# Fitting a minibinder to the thioesterase THEM4

The surface this binder covers is a stretch of β-strands and the loops beside them, where nonpolar side chains lie close to charged and polar ones. It belongs to the acyl-coenzyme A thioesterase THEM4 from Gammaproteobacteria. The binder, a helical protein of 80 residues, meets it mainly with helices 1 and 3.

The target sequence, which may be one domain of the protein: MKTPDSDTETGDYFQKYMPGDICFGCGHGNTAGLQICSFWQEDECVCNWQPEAKHQGWPNLICGGIIATLIDCHCMASAMATAVRNENRALGTLPEYRFATGTLNIKYLKPTPCTGLLTLKAKVITIKQQRIYTLRCDLYAEQLKTAEAEVVAFLVYQGAHSDKTQAAFSNQ

The starting binder: NNSTEEEEQRLIEMIEDVREQLREAAEEAREQGGTEEVRARIRELKRRLLQLLEEFAGLSDDEEVVQFVIYIVIAAILSV

Predicted complex (target, then binder):
Amino acid sequence: MKTPDSDTETGDYFQKYMPGDICFGCGHGNTAGLQICSFWQEDECVCNWQPEAKHQGWPNLICGGIIATLIDCHCMASAMATAVRNENRALGTLPEYRFATGTLNIKYLKPTPCTGLLTLKAKVITIKQQRIYTLRCDLYAEQLKTAEAEVVAFLVYQGAHSDKTQAAFSNQ
Amino acid sequence: NNSTEEEEQRLIEMIEDVREQLREAAEEAREQGGTEEVRARIRELKRRLLQLLEEFAGLSDDEEVVQFVIYIVIAAILSV
């Protein structure tokens, strides 16, 4: 089966190198999920995503929970990608870093239309103890900024990759 | 820190080391079955993680760092 080119025009995306296939937001083995793809654009992390009618809350507007999922999963991937880049390593190399959400603080600035392409832009702002990454993330409906967030990602795993075991807290 | 931050980092590293030992003990239990010796070691490592969490909570005033430490200790204990 062939999917659209999810590597974007840069040829790569972060979720290709992340464990787990079942996440609703970022799992590429979850055909019922959002299957987001995130990539570097210079020094910020970008995700482009096309909503469908099933993602509505109010008619023609995207459900706030879908927006939260997009921001959350994009920021976790962005934290991983930033940690790897800060060590001058390619994605997919060891040690493997896995992040879990510590805080997701979203301001819904305007209703987000369900008709156009969404773009999320995230950047790590600070890192504490080499383990606590604070990110800013903005969501755009085409060119209109409709949400912004401060997200805290916890580095919860760093080490040799085990297989895709999905035990309790498997993203550990 | 000679700062609180340096002490926090050392405790976090100790927690991460005990977590790795716990992961290894749990893997050993799955491969060889749960002998009493392996089960006892797992219990002791969990106790040690909780001890380190208490020590960390007594050291640090940074709510966000404490939240992180709670997360990794509890996740490690529940994953085995």
């Amino acid at each position: 089966m062939k999917t659209p080119d999810s590597d974007t025009e840069t040829g790569d995306y972060f979720q290709k190198y992340m464990p787990g296939d079942i996440c609703f937001g970022c799992g590429h083995g979850n055909t019922a999920g959002l299957q987001i793809c995130s990539f570097w654009q210079e020094d910020e992390c970008v995700c482009n995503w096309q909503p469908e009618a099933k993602h509505q809350g109010w008619p023609n507007l995207i459900c706030g929970g879908i927006i939260a999922t997009l921001i959350d999963c994009h920021c976790m991937a962005s934290a991983m990608a930033t940690a790897v880049r800060n060590e001058n390593r390619a994605l997919g190399t060891l040690p493997e870093y896995r992040f879990a959400t510590g805080t997701l603080n979203i301001k819904y600035l305007k209703p987000t239309p369900c008709t156009g392409l969404l773009t999320l832009k995230a950047k790590v702002i600070t890192i504490k103890q080499q383990r606590i990454y604070t990110l800013r993330c903005d969501l755009y409906a085409e060119q209109l900024k409709t949400a912004e967030a401060e997200v805290v990602a916890f580095l919860v795993y760093q080490g040799a990759h085990s297989d895709k075991t999905q035990a309790a807290f498997s993203n550990q | 820190n000679n700062s609180t931050e340096e002490e926090e980092q050392r405790l976090i590293e100790m927690i991460e080391d005990v977590r790795e030992q716990l992961r290894e003990a749990a893997e050993e239990a799955r491969e060889q079955g749960g002998t009493e010796e392996v089960r006892a070691r797992i219990r002791e490592l969990k106790r040690r993680l909780l001890q380190l969490l208490e020590e960390f909570a007594g050291l640090s005033d940074d709510e966000e760092v404490v939240q992180f430490v709670i997360y990794i200790v509890i996740a490690a204990i529940l994953s085995v």

Every structure and binding outcome here is computed rather than measured. Each step changes the parent sequence, meaning the best design so far, and is compared with it.

## Helix 3 and the face of the strands

What, is the predicted effect on binding of making E5→M, E8→N, D62→N and Y71→F together in the binder? Decline, and a steep one. In the parent sequence, E5 grazes the target's Q129, E8 hydrogen-bonds to it, D62 forms a salt bridge with target K128, and Y71 rests against target A100, F154 and V156. The variant cannot be placed reliably, so its contacts are unknown. Losing the charge at 62 may hurt, but no single change can be blamed.

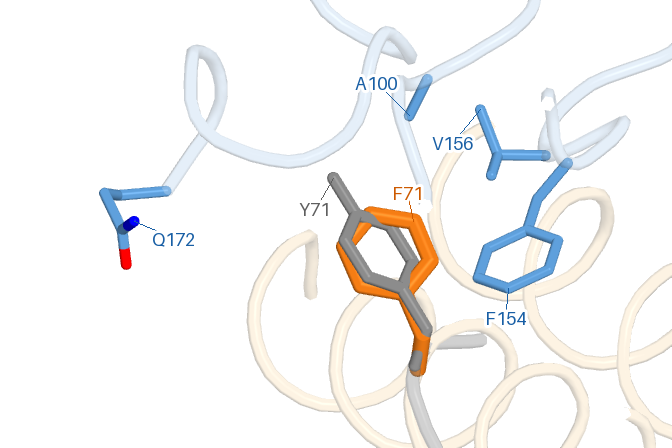
Y71→F near target A100, F154 and V156, with the old side chain in gray, the new one in orange and target residues in blue. Each close-up shows one of several predicted models, with close polar atoms joined by dashes; the discussion ignores those that don't recur across predictions.

Does Y71→N alone disrupt the binder's association with the target? Yes, the predicted association is weaker. The tyrosine ring spans the target's A100, F154 and V156, while asparagine reaches only F154. A short, polar side chain probably leaves too much of this nonpolar patch uncovered.

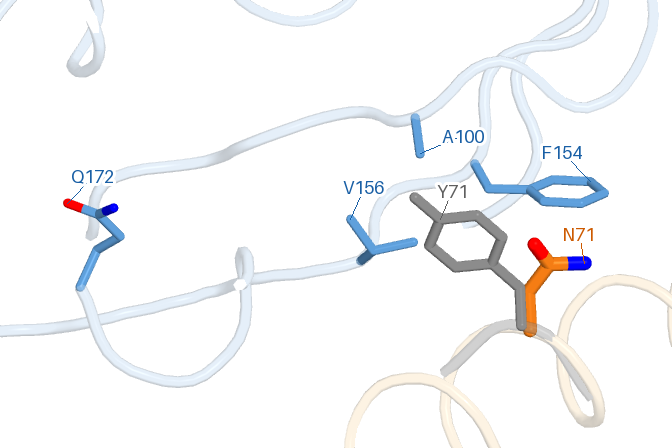
Y71→N beside target A100, F154 and V156.

How does a variant with E13→W, E16→G, E64→Y and Y71→L compare with the parent sequence? Its predicted affinity falls far short, and no dependable complex emerges. In the parent sequence, E13 only brushes target R131, but E16 forms a salt bridge with it. E64 pairs with target K128 while lying against I132 and V152. The variant gives up these charge pairs and the ring at 71, and adds a glycine that may loosen helix 1. Any of these could contribute.

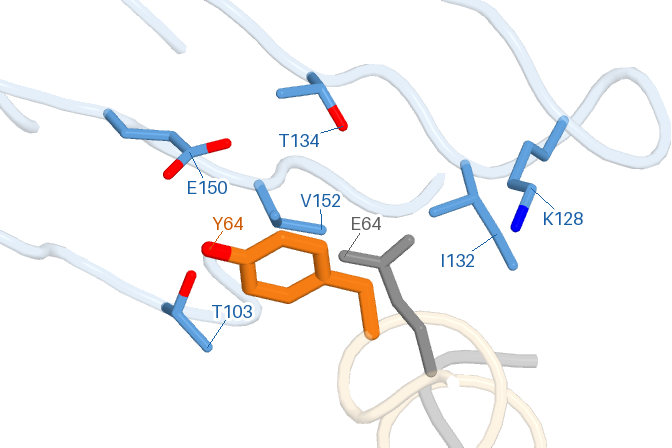
E64→Y among target K128, I132, V152 and their neighbors.

What does Q67→R do to predicted binding? It improves it. Glutamine hydrogen-bonds to the backbone of target G102 and touches F154. Arginine keeps both interactions and adds a hydrogen bond to target T103, although binder E16 no longer nestles against R131. Arginine's longer reach and extra hydrogen-bond donors plausibly suit this polar part of the strand. R67 joins the parent sequence.

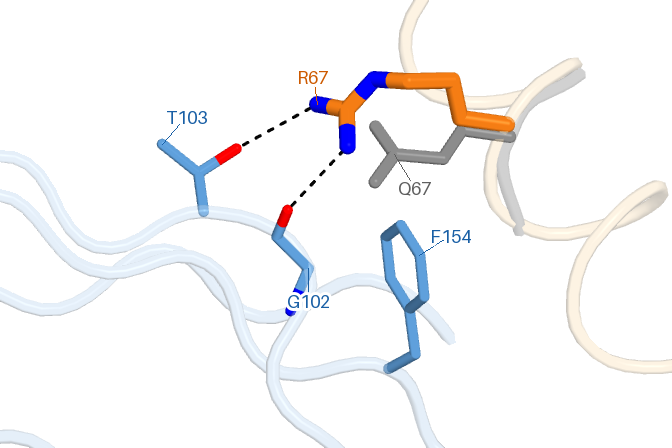
Q67→R beside target G102, T103 and F154.

Is association disrupted by A76→L? Yes, severely in the prediction, which finds no trustworthy binding arrangement. A76 has no lasting contact with the target, so lost contacts cannot explain this. Leucine may crowd the binder's own helices or the approach to the target.

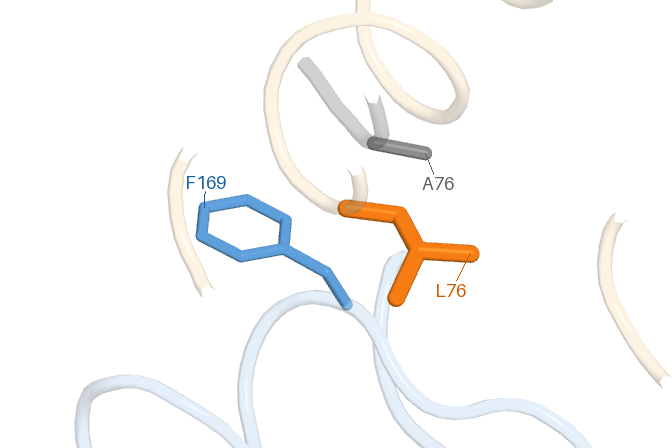
A76→L, with target F169 drawn.

## Along the helices and around the K128–I132 turn

How does the R19→A and E27→A variant measure up to the parent sequence? It matches it closely in predicted affinity, and the parent sequence stays. R19 hydrogen-bonds to the backbone of target V156, a bond alanine cannot make, while position 27 has no persistent contact in either form. The R19 bond appears dispensable here.

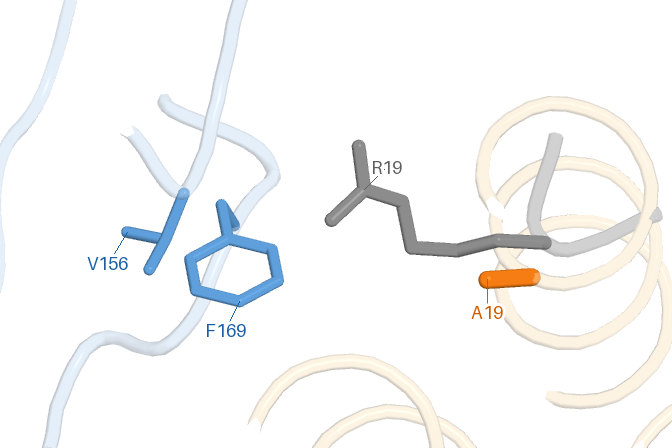
R19→A near target V156 and F169.

What follows for binding from E13→K, E27→L, E64→D and V65→Q? A sharp predicted decline, with no credible placement on the target. E13 and E27 make little or no contact in the parent sequence, whereas E64 pairs with target K128 and V65 sits against target Q129 and I132. Aspartate keeps the charge but shortens the reach, glutamine makes a nonpolar contact polar, and lysine puts a positive charge near target R131. These possible costs cannot be separated.

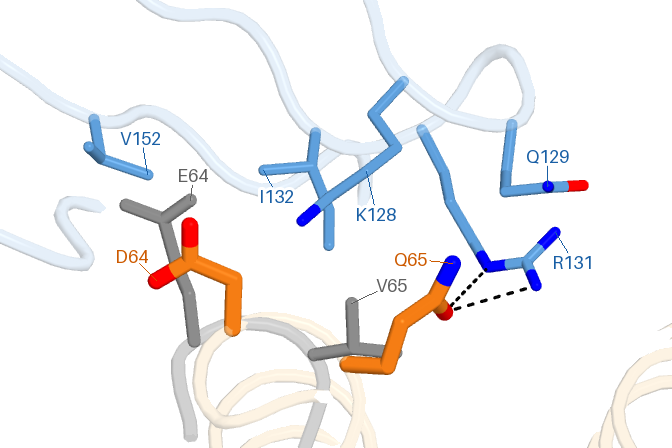
E64→D and V65→Q near target K128, Q129 and I132.

Do Q9→F and E20→D interfere with association? No, they are predicted to promote it. Q9 only skims the target's Q129, Q130 and R131, whereas phenylalanine settles against them. Those residues are polar, but their side chains have carbon stretches on which a ring can lie. Neither E20 nor D20 holds a contact at this step, which makes F9 the likelier cause, though it is not tested alone. Both changes carry forward.

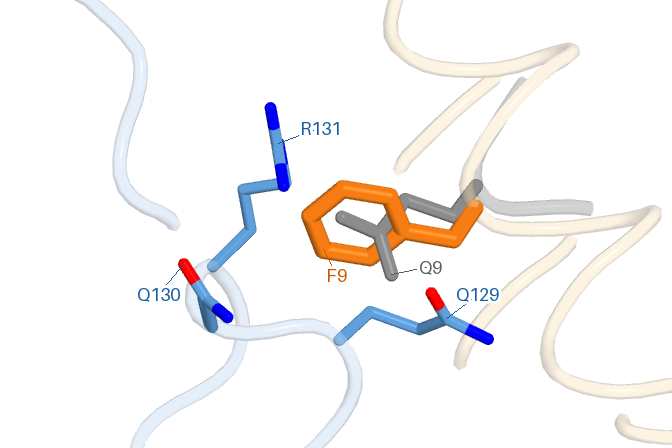
Q9→F beside target Q129, Q130 and R131.

Where does E5→R stand against the parent sequence? About level in predicted affinity, so E5 stays. Both glutamate and arginine make a backbone hydrogen bond with target Q129. A bond through the main chain depends little on the side chain, which probably explains why reversing the charge is tolerated.

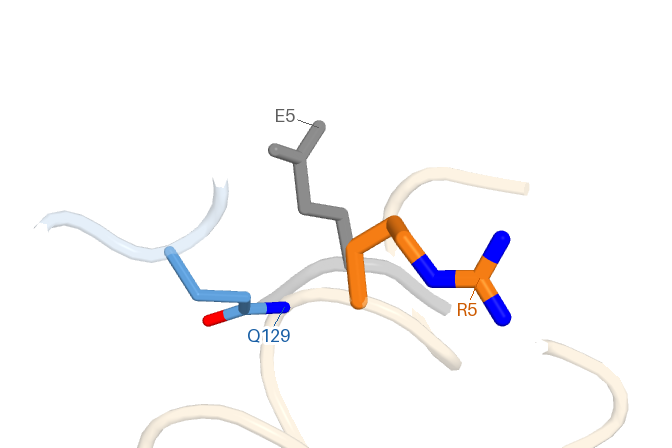
E5→R next to target Q129.

## The target's C-terminal loop and the rim of the interface

What predicted effect do E27→A and A75→S have on binding? None to speak of. E27 loses a faint contact with target N171, and serine at 75 lets go of target F169, which the alanine touches. Meanwhile, binder R23 gains a hydrogen bond to the backbone of target V156. These shifts may be minor or may cancel, and neither change is kept.

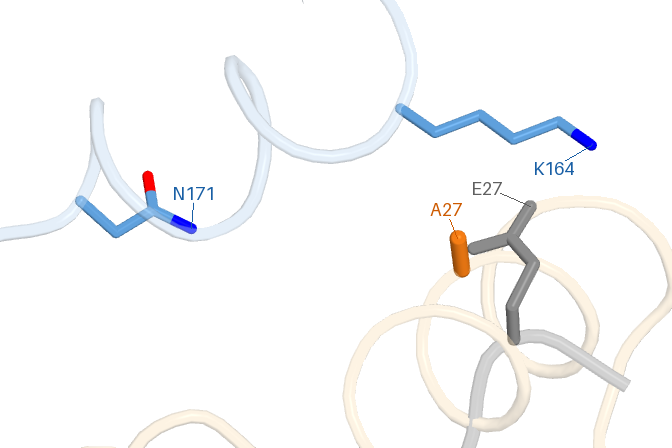
E27→A near target K164 and N171.

Do R23→S, E63→P, Y71→F and A75→S together disrupt association? No, the predicted association is stronger, and all four enter the parent sequence. R23 leans on target Y157, whereas S23 hydrogen-bonds to the backbone of target T165, Q166 and A167 and fits against the latter two. Binder S79 also comes to rest on target A167 and A168, while R67 loses touch with F154 and I72 largely leaves V156.

F71 covers the same target residues as the tyrosine in the parent sequence, now including F169. S75 keeps the F169 contact this time, and position 63 stays clear of the target. A small residue at 23 may let the loop draw close, but the gain belongs to the whole set. Y71→F also appears in the first step, so it evidently does not spoil binding in every setting.

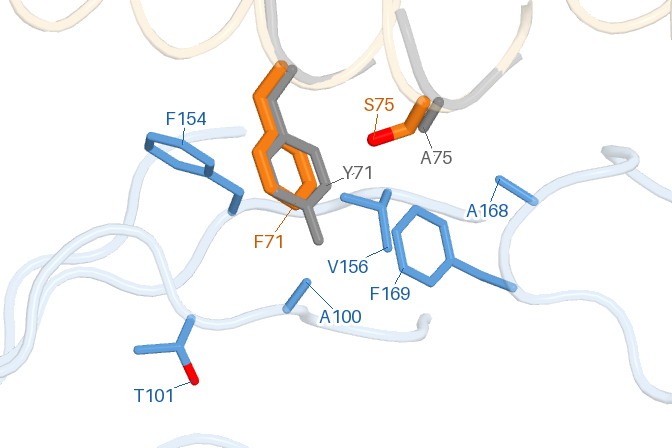
Y71→F and A75→S near target A100, F154, V156 and F169.

How does a variant carrying F9→T, I12→Y, D62→L and I72→T compare with the parent sequence? It falls far below it in predicted affinity, and its position on the target is uncertain. In the parent sequence, F9 and I12 both lie against target Q129 and R131, D62 pairs with K128, and I72 just reaches L155 and V156. Shrinking one helix 1 contact, enlarging another and removing a salt bridge could each hurt, as could a more polar residue at 72.

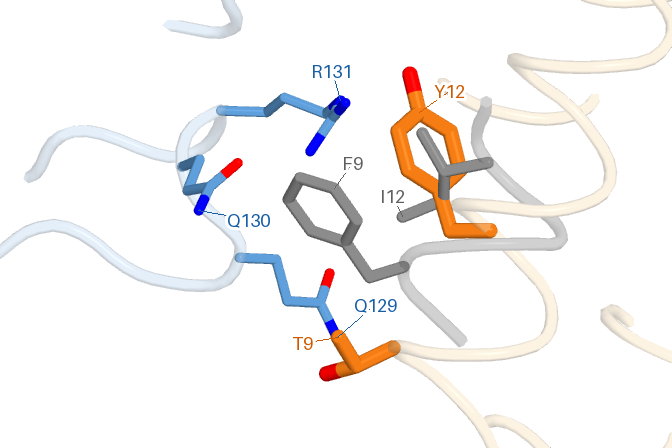
F9→T and I12→Y beside target Q129, Q130 and R131.

What do G34→A and S79→A do to predicted binding? Very little, and the parent sequence stands. Position 34 lies in a binder loop and makes no contact either way. S79 touches target A167 and A168 and hydrogen-bonds to the A168 backbone, while alanine retains only the nonpolar contact with A168. The hydroxyl seems to add little.

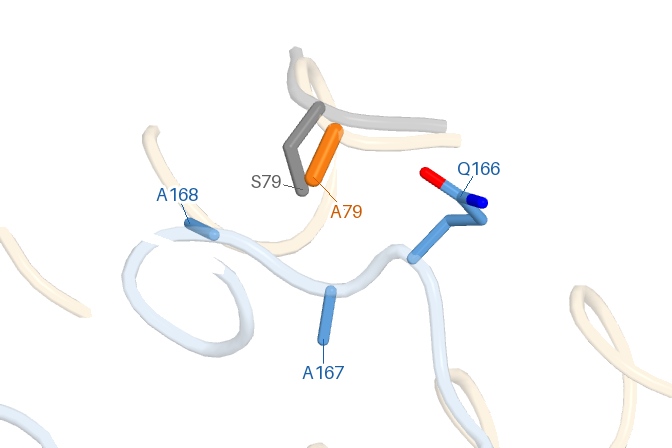
S79→A beside target Q166, A167 and A168.

Is association disturbed by S3→E and Q32→N? No, it is predicted to be essentially unaffected, and neither change is adopted. Both positions stay off the target before and after. Elsewhere, F9 gains a backbone hydrogen bond with target Q129, while S23 eases away from Q166 and S79 from A167, with no apparent net effect.

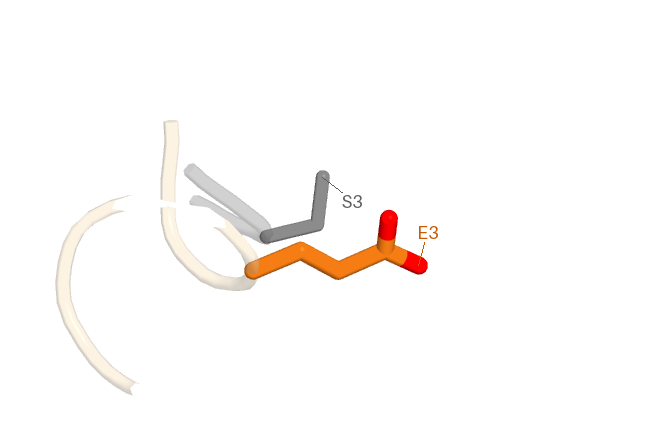
S3→E, with no target residue close enough to draw.

How does E6→R fare against the parent sequence? It is a close match in predicted affinity, so E6 remains. Neither side chain engages the target, and the only contact lost is the snug fit of S23 against target Q166. Charge at this position seems to matter little.

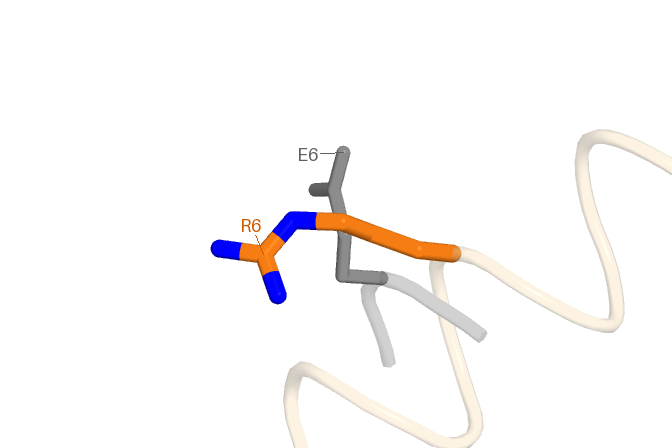
E6→R, with no target residue near enough to be shown.

What is the predicted consequence of E16→Y and E64→L for binding? A large decline. E16 forms a salt bridge with target R131 and a hydrogen bond with Q158; tyrosine instead lies along R131 and hydrogen-bonds to it and to the L155 backbone. E64 pairs with target K128 and touches I132; leucine gives up the pairing and spreads over I132, V152 and F154.

Binder E13 picks up a salt bridge with R131 and I72 returns to V156, but F9 slips off R131 and S23 loses part of its hold on the loop. The new contacts apparently fail to make up for the lost charge pairs and these shifts, though the two changes are not tested separately.

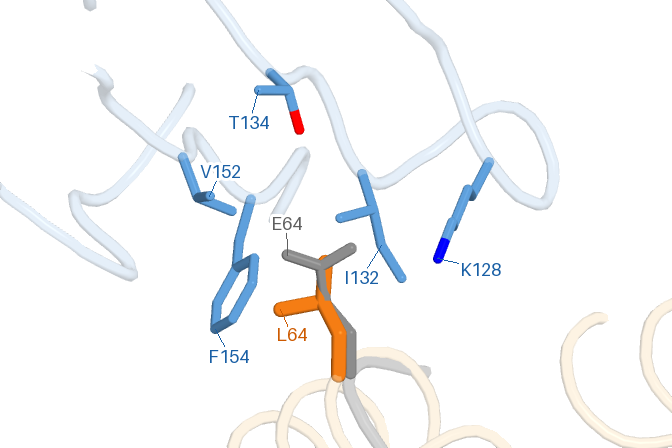
E64→L among target K128, I132, V152 and F154.

## The whole interface

The best design carries Q9→F, E20→D, R23→S, E63→P, Q67→R, Y71→F and A75→S. It is predicted to bind far better than the starting binder, with a confidently modelled interface in which D20 also hydrogen-bonds to target Q166.

Its sequence: NNSTEEEEFRLIEMIEDVRDQLSEAAEEAREQGGTEEVRARIRELKRRLLQLLEEFAGLSDDPEVVRFVIFIVISAILSV

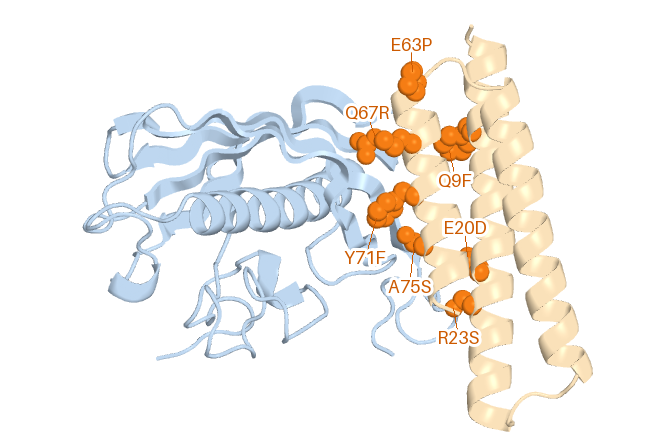
The final complex, with the target in pale blue, the binder in pale orange and side chains that differ from the start as orange spheres.

The predictions favor aromatic cover on the target's strands, with binder F68 against R131, I132 and F154, and a ring at 71 across A100, F154 and V156. Beside these, they favor arginine at 67, reaching target G102 and T103. Along the target's Q129–R131 turn, the best design uses nonpolar side chains at 9, 12 and 65, and it meets the T165–F169 loop with small ones at 23, 75 and 79.

They also favor keeping binder D62 and E64 opposite target K128, and E16 opposite R131. Every variant that alters one of these acids is predicted to bind far worse, although each carries other changes too. Positions 5 and 6 tolerate a charge reversal, and the hydrogen bonds from R19 and S79 appear optional. The clearest things to avoid, on these predictions, are a short polar residue at 71 and a bulky one such as leucine at 76.